Tuning an antibody against an archaeal thymidine kinase

The target is thymidine kinase from Archaea: MLVVIVGPMFAGKTTELIRRVERYVIAGRRAIVFKPSLDVRYDASKVAAHNGLKFDAFVIPPDKDGVEIIRKMGAEYDVVAVDEIQFFPVDLADALNQLANGRIVIAAGLNLDFRGEPFETTARAMAFADRVISLSAVCKLCGKPATRTQRLINGVPAPRHSPRILIGGNESYEARCRRHYVIPP

The starting antibody Fv, with each chain numbered sequentially: VH: QVQLVQSGAEVKKPGASVKVSCKASGYTFTQYALHWVRQAPGQGLEWMGYIVPKVDFSSYHQNFKDRVTMTRDTSISTAYMELSRLRSDDTAVYYCARNLFKGKGRAPLAIWGQGTTVTVSS VL: DIVMSQSPSSLSASVGDRVTITCKSSQSLVNPYNGKNRLAWYQQKPGKSPKLLIYWADTLESGVPDRFSGSGSGTDFTLTISSLQPEDFATYYCQQWYDYITFGQGTKLEIK

The two are predicted to dock like this:
Amino acid sequence: MLVVIVGPMFAGKTTELIRRVERYVIAGRRAIVFKPSLDVRYDASKVAAHNGLKFDAFVIPPDKDGVEIIRKMGAEYDVVAVDEIQFFPVDLADALNQLANGRIVIAAGLNLDFRGEPFETTARAMAFADRVISLSAVCKLCGKPATRTQRLINGVPAPRHSPRILIGGNESYEARCRRHYVIPP
Amino acid sequence: QVQLVQSGAEVKKPGASVKVSCKASGYTFTQYALHWVRQAPGQGLEWMGYIVPKVDFSSYHQNFKDRVTMTRDTSISTAYMELSRLRSDDTAVYYCARNLFKGKGRAPLAIWGQGTTVTVSS
Amino acid sequence: DIVMSQSPSSLSASVGDRVTITCKSSQSLVNPYNGKNRLAWYQQKPGKSPKLLIYWADTLESGVPDRFSGSGSGTDFTLTISSLQPEDFATYYCQQWYDYITFGQGTKLEIK
């Protein structure tokens, strides 16, 4: 069974993924959570300990070797979860689909980039999913349900031509509804 | 103190195998990938492959995949590179090197072993 | 493999000179998800292991003197030594980690 959790930044996708994994661990299932490594010197690799529950967590490269690690290790578990799937190559979606034939697979990721364009890996995983859970955040400007990730550079909406993902610059992100979401040319 | 200490120099005949060890200290061995890089006399650096010690996953450069095996023993924080069917052009210094980044398979190589000279001669 | 081409293959310079070494990749090294270039520079002295100088094309590794700097993006990268010191006699390598790992052929820097 493949469950895919999608939505903008700040929609609580990681919390929902962990909550679902914890329920299976309470039921006596063996679970593993994969997370993509950031391109930083001191990535925090943490076992997700919530409500006194522990399960294996593993930080892996978001590349073709990381997909193969998920296949190899995931085959040893009853429940396989992968967070931030938009960082992985599209082959991850095929690996998740294959693992789901004998396991419970839970994936979480951004469905849309800051320009409102689909992330290929997330879109393909959604097509394979037995269940898609679409979360929303709260619009920063009006408080209504938000389904878009607004990038701001120095407080101003980022132009469409900006890099798809931007970490460690003068960027900031907030959730917005369709009405308040802005993509300058 | 983070360091990688390699096994001593080896002299081999063509057709033999060599196994070089790399003992890590000063960090959690299973948190970083280890790479093997060689350098023939007067030549540049040639990447051979890497191992992710936590999962015993290895990935090899195409030029070595049929002859190299990379393994580890997590109980003694030691990685191994074994190269079989040695040829004279395998004469080189062999380095182990640790990723800069935790949990990554590919990264800059921040910590290097001292190198192990392997000489292949008839 | 991504081919890494360095130039020049060797050069001589005097103490105090500004030195530049270039590295070109056969494809872009920009990570599409964070905009960072997966390019590093190493120094290797005779009989010694390589030493990491710079990563992300322009980020100085801890303990490396600030006379070393990196620049460039995409396929074209430069290592600069702003005021050459006697201890900078070495061979310099660029390295990509965008698709596995490859090194440039090296640039030998000789002090006059």

Every structure and binding effect here is a prediction from computed interfaces, not a measurement.

What happens with heavy Q31S and K54I? The mutant is predicted to bind far worse than the starting design, our first template. Heavy Gln31 in CDR-H1 has no steady partner, while Lys54 in CDR-H2 rests against target Phe58. The mutant cannot be placed reliably on the target, so contacts don't explain the drop.

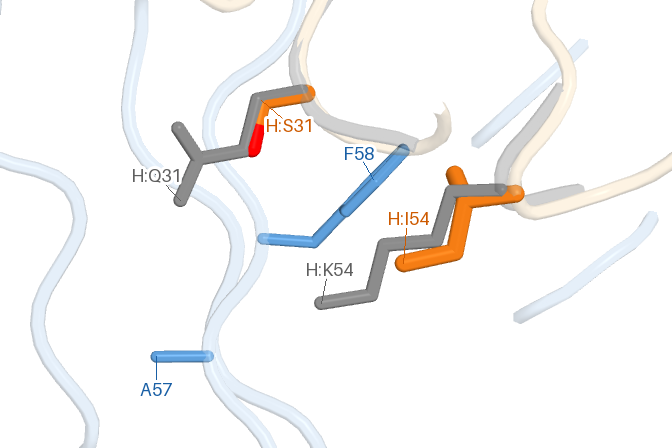
Heavy Q31S and K54I with target Ala57 and Phe58; old side chains are gray, new ones orange and target residues blue. Dashes in these pictures mark polar contacts in a single prediction; a bond that most other predictions lack is treated as absent in the text.

How about heavy L100K with light P32I? This pair ranks far lower. Heavy Leu100 in CDR-H3 lies against target Arg41, and light Pro32 in CDR-L1 grazes target Ile165. A lysine could repel that arginine in the starting arrangement, but without a dependable mutant structure this is a guess.

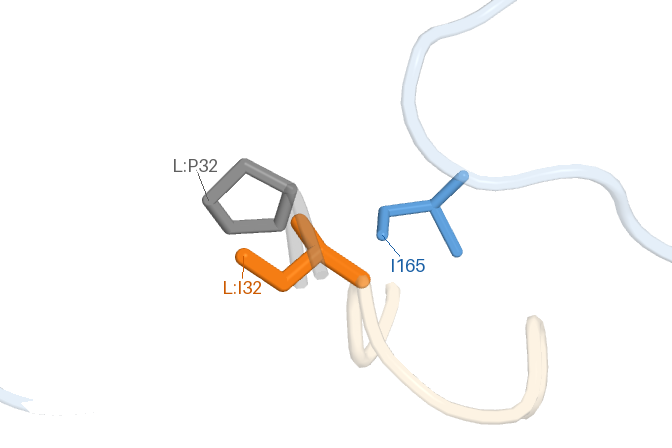
Light P32I beside target Ile165.

What does heavy K54I do alongside light N34D? The combination is expected to reduce affinity sharply. Besides altering the contact with target Phe58, it puts a negative charge in CDR-L1 where light Asn34 brushes target Asp39. Repulsion is plausible, though the mutant's placement is uncertain.

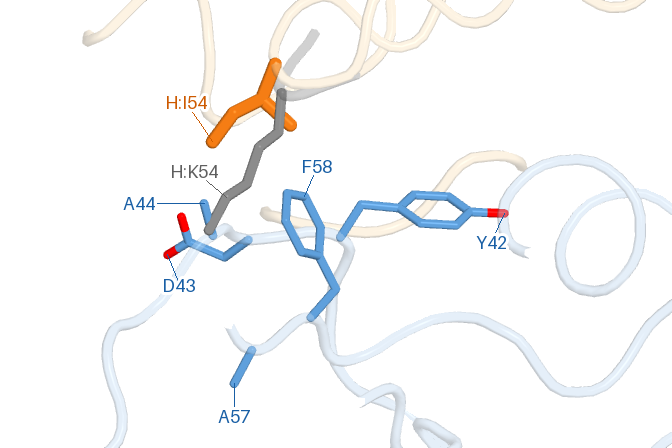
Heavy K54I near target Tyr42, Ala44 and Phe58.

And light N34D with light R38K? Predicted binding is again far worse, with no trustworthy pose. In the template, light Arg38 in CDR-L1 forms a salt bridge with target Asp39. Swapping it for the shorter lysine while adding an acid nearby may leave that aspartate poorly accommodated.

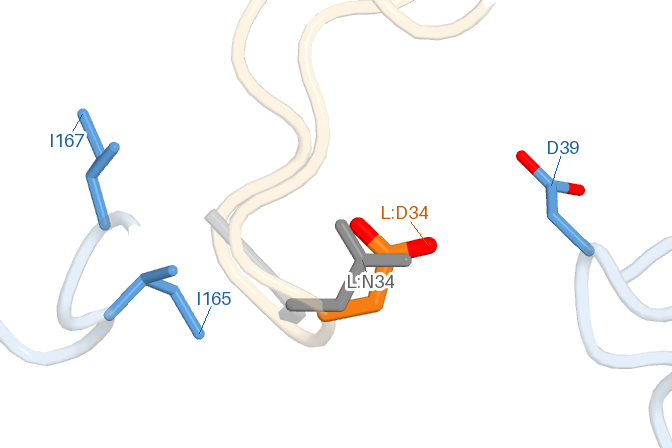
Light N34D with target Asp39, Ile165 and Ile167.

How do heavy K54Y and light Y33I fare? They rank lower. The heavy swap brings a bulky ring toward target Phe58, while the light swap removes the CDR-L1 ring that leans on target Phe87. Either could spoil the fit, and the modelled complex is too uncertain to say which.

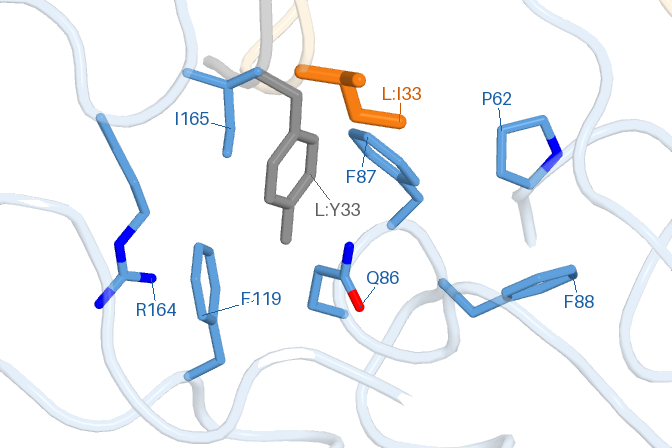
Light Y33I near target Pro62, Phe87 and Ile165.

What if light E61D joins light Y100L? A large loss of affinity is expected. Light Glu61 in CDR-L2 pairs with target Arg41, and aspartate has less reach. Light Tyr100 in CDR-L3 lies along target Lys64 and Asp65, giving the latter a hydrogen bond that leucine's side chain cannot supply. No reliable pose emerges to confirm either explanation.

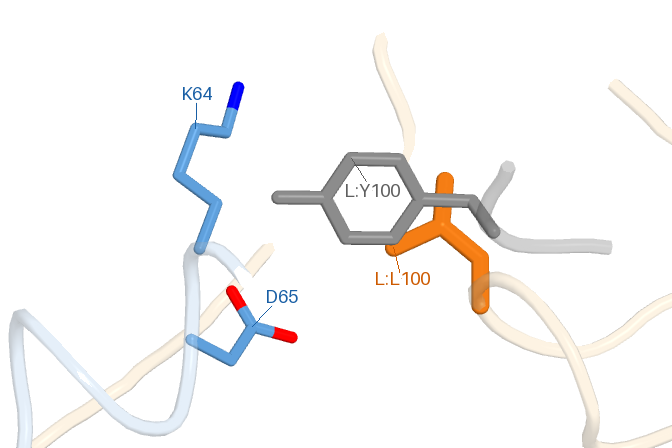
Light Y100L beside target Lys64 and Asp65.

What comes of heavy G103F and K104I, neighbors in CDR-H3? This mutant is predicted to bind better and becomes the template. Heavy Gly103 only skims target Val59 and Ile60, whereas phenylalanine presses against Ser37 and Val59. Heavy Lys104 touches target Ser37 and forms a salt bridge with Asp39. Isoleucine instead settles on target Phe58, Ile60 and Met73, its backbone hydrogen bonding to that of Val59. Elsewhere, heavy Lys54 gains a salt bridge to target Asp56. Covering the hydrophobic patch probably outweighs the lost charge pair, though neither swap can take sole credit.

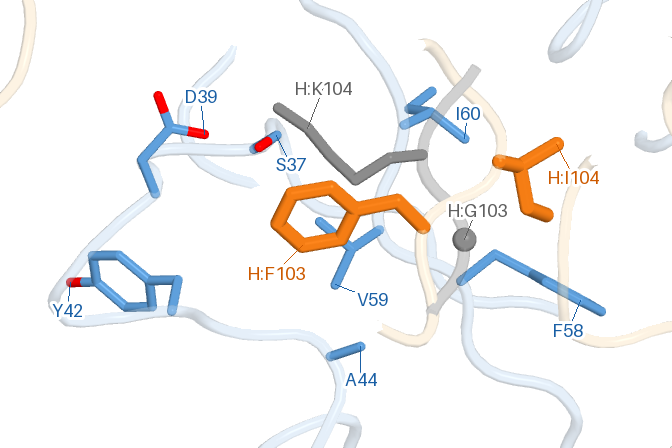
Heavy G103F and K104I with target Ser37, Asp39, Phe58, Val59 and Ile60.

Where do heavy G105F and light R38K land? They rank about level with the template, which stays. Heavy Gly105 hardly reaches target Pro61, while phenylalanine covers it along with Phe58, Ile60 and Ile69. Meanwhile, light Lys38 drops the salt bridge to target Asp39, and heavy Lys54 and Val55 lose contacts. The gains and losses may cancel.

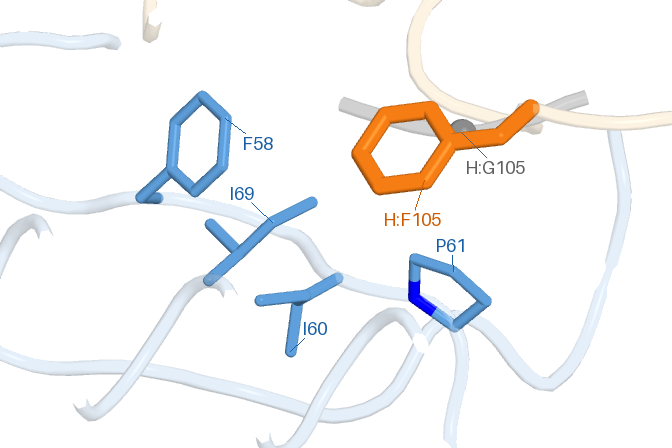
Heavy G105F among target Phe58, Ile60, Pro61 and Ile69.

What about heavy D56Y with light V30W? These swaps are expected to reduce affinity. Heavy position 56 in CDR-H2 bonds to target Lys72 through its backbone, which tyrosine also does. Light Val30 in CDR-L1 sits against target Ile167, but tryptophan only grazes it, and light Asn31, Asn34 and Tyr100 lose hydrogen bonds to the target. The large ring may unsettle the light chain's fit.

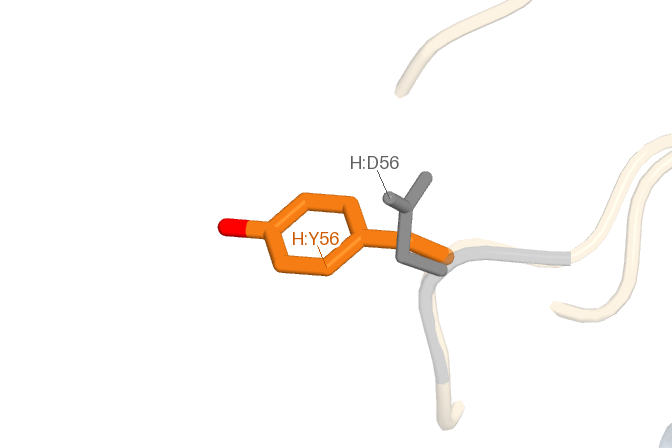
Heavy D56Y, with no target residue close enough to draw.

How does CDR-H2 take heavy Y50R and F57L? The mutant ranks far lower. Heavy Tyr50 hydrogen bonds to target Asp65, and Phe57 lies on the target helix at Asp65, Glu68 and Ile69. Arginine might seem suited to this acidic surface, yet no dependable pose results. The rings' shape may matter more than added charge.

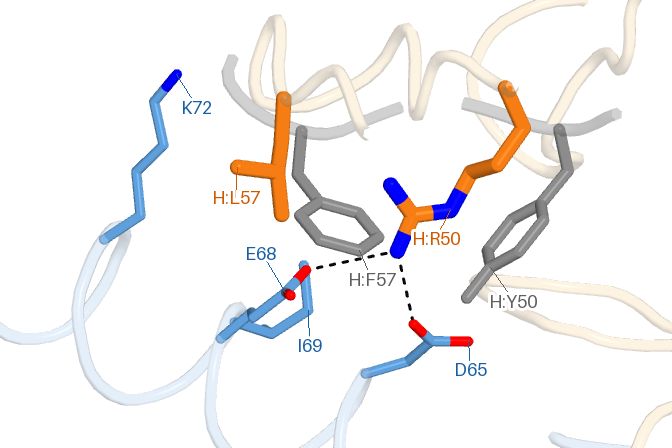
Heavy Y50R and F57L with target Asp65, Glu68, Ile69 and Lys72.

What follows from heavy K102P and light N31S? They are expected to enhance affinity, and both enter the template. Heavy position 102 touches the target only lightly, at Ala44 and Val59 before and at Tyr42, Ala44 and Ser45 after. Light Ser31 keeps asparagine's hydrogen bond to target Asp39. Around them, heavy Phe103 reaches target Pro61 and light Asn34 bonds to the Asp39 backbone, while heavy Ile104 loses its backbone bond. Proline may stiffen CDR-H3 in a useful shape, but its effect is not isolated.

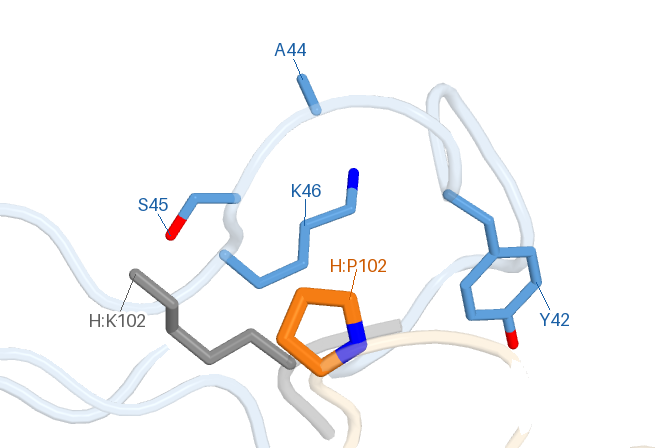
Heavy K102P near target Tyr42, Ala44 and Ser45.

What do heavy L100K and F103Y do together? Predicted binding is essentially unchanged, so neither is kept. Heavy position 100 now has no steady contact as leucine or lysine, which may be why the charge is tolerated here. Heavy Tyr103 packs much like phenylalanine, keeping target Ser37, Ile60 and Pro61 and trading Tyr42 for Val59.

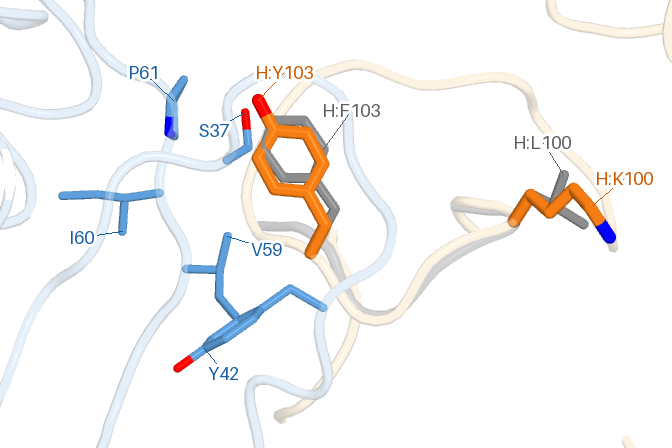
Heavy L100K and F103Y with target Ser37, Tyr42, Val59, Ile60 and Pro61.

And heavy F103Y paired with heavy K54I? This mutant ranks higher and takes over as the template. Heavy Tyr103 now hydrogen bonds to target Ser37, retaining Tyr42 and Pro61 but leaving Ile60. Heavy Ile54 meets target Phe58 and Met73, as lysine does, and heavy Ile104 gains target Ile69. Isoleucine plausibly suits those nonpolar partners, but K54I also appears in mutants that rank far lower, so any benefit seems to depend on the surrounding sequence.

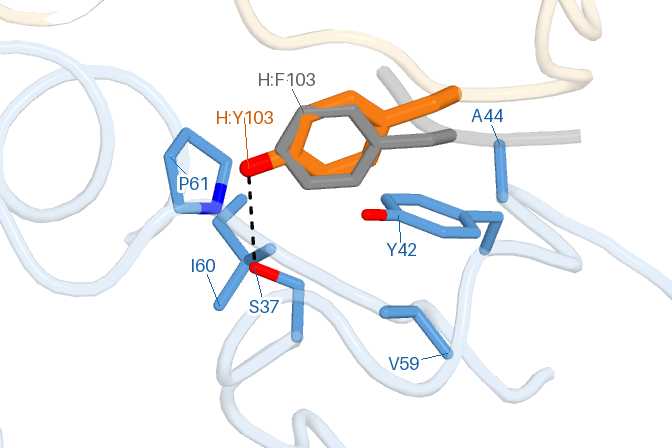
Heavy F103Y among target Ser37, Tyr42, Ile60 and Pro61.

What is the effect of heavy Y103G and I104T? The mutant is predicted to bind far worse, and the template stands. Glycine makes a backbone bond with target Ile60 but gives up the tyrosine's packing and its bond to Ser37. Threonine leaves target Ile60 and Ile69, merely brushing Ser37 and Val59. Heavy Phe101 and Pro102 also slip off target Tyr42, suggesting that the larger side chains seat the whole loop.

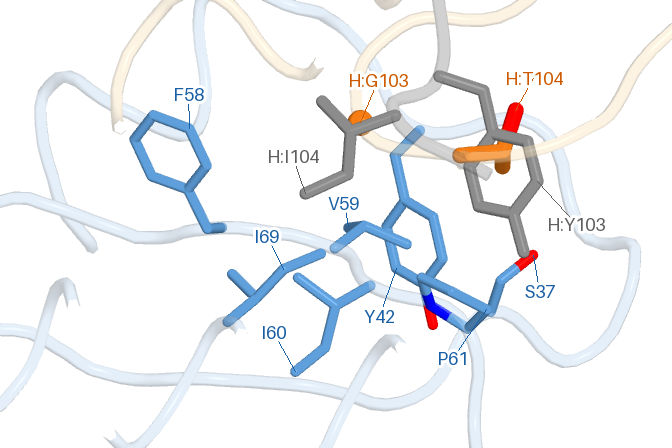
Heavy Y103G and I104T with target Ser37, Tyr42, Ile60 and Ile69.

The best design carries heavy K54I, K102P, G103Y and K104I plus light N31S, and is predicted to bind far better than the start: VH: QVQLVQSGAEVKKPGASVKVSCKASGYTFTQYALHWVRQAPGQGLEWMGYIVPIVDFSSYHQNFKDRVTMTRDTSISTAYMELSRLRSDDTAVYYCARNLFPYIGRAPLAIWGQGTTVTVSS VL: DIVMSQSPSSLSASVGDRVTITCKSSQSLVSPYNGKNRLAWYQQKPGKSPKLLIYWADTLESGVPDRFSGSGSGTDFTLTISSLQPEDFATYYCQQWYDYITFGQGTKLEIK

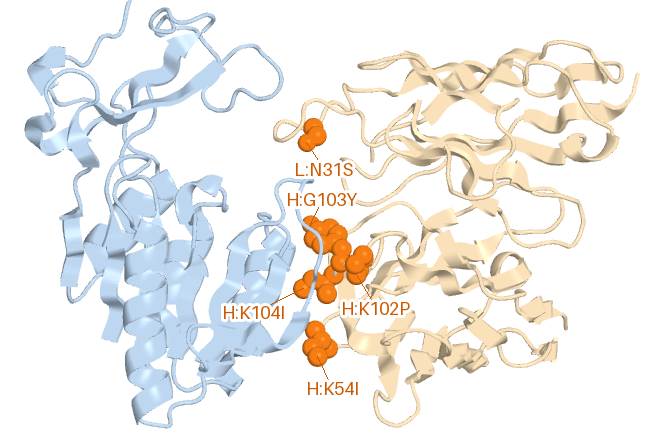
The final complex, with the target pale blue, the binder pale orange and changed side chains as orange spheres.

For this target, the predictions favor a CDR-H3 with an aromatic ring at heavy 103, against target Ser37, Tyr42 and Pro61, and a hydrophobic side chain at heavy 104, against Ile60 and Ile69. With those present, proline fits at heavy 102 and isoleucine at heavy 54. They also favor keeping heavy Tyr50, heavy Phe57 and light Tyr100 around target Asp65, light Tyr33 on target Phe87, and hydrogen bond donors or positive charge at light 31, 34 and 38 around target Asp39.

Since the swaps come in pairs, the cautions are inferences: avoid stripping those rings, shrinking heavy 103 and 104 together, adding bulk at light 30, or placing an acid beside target Asp39.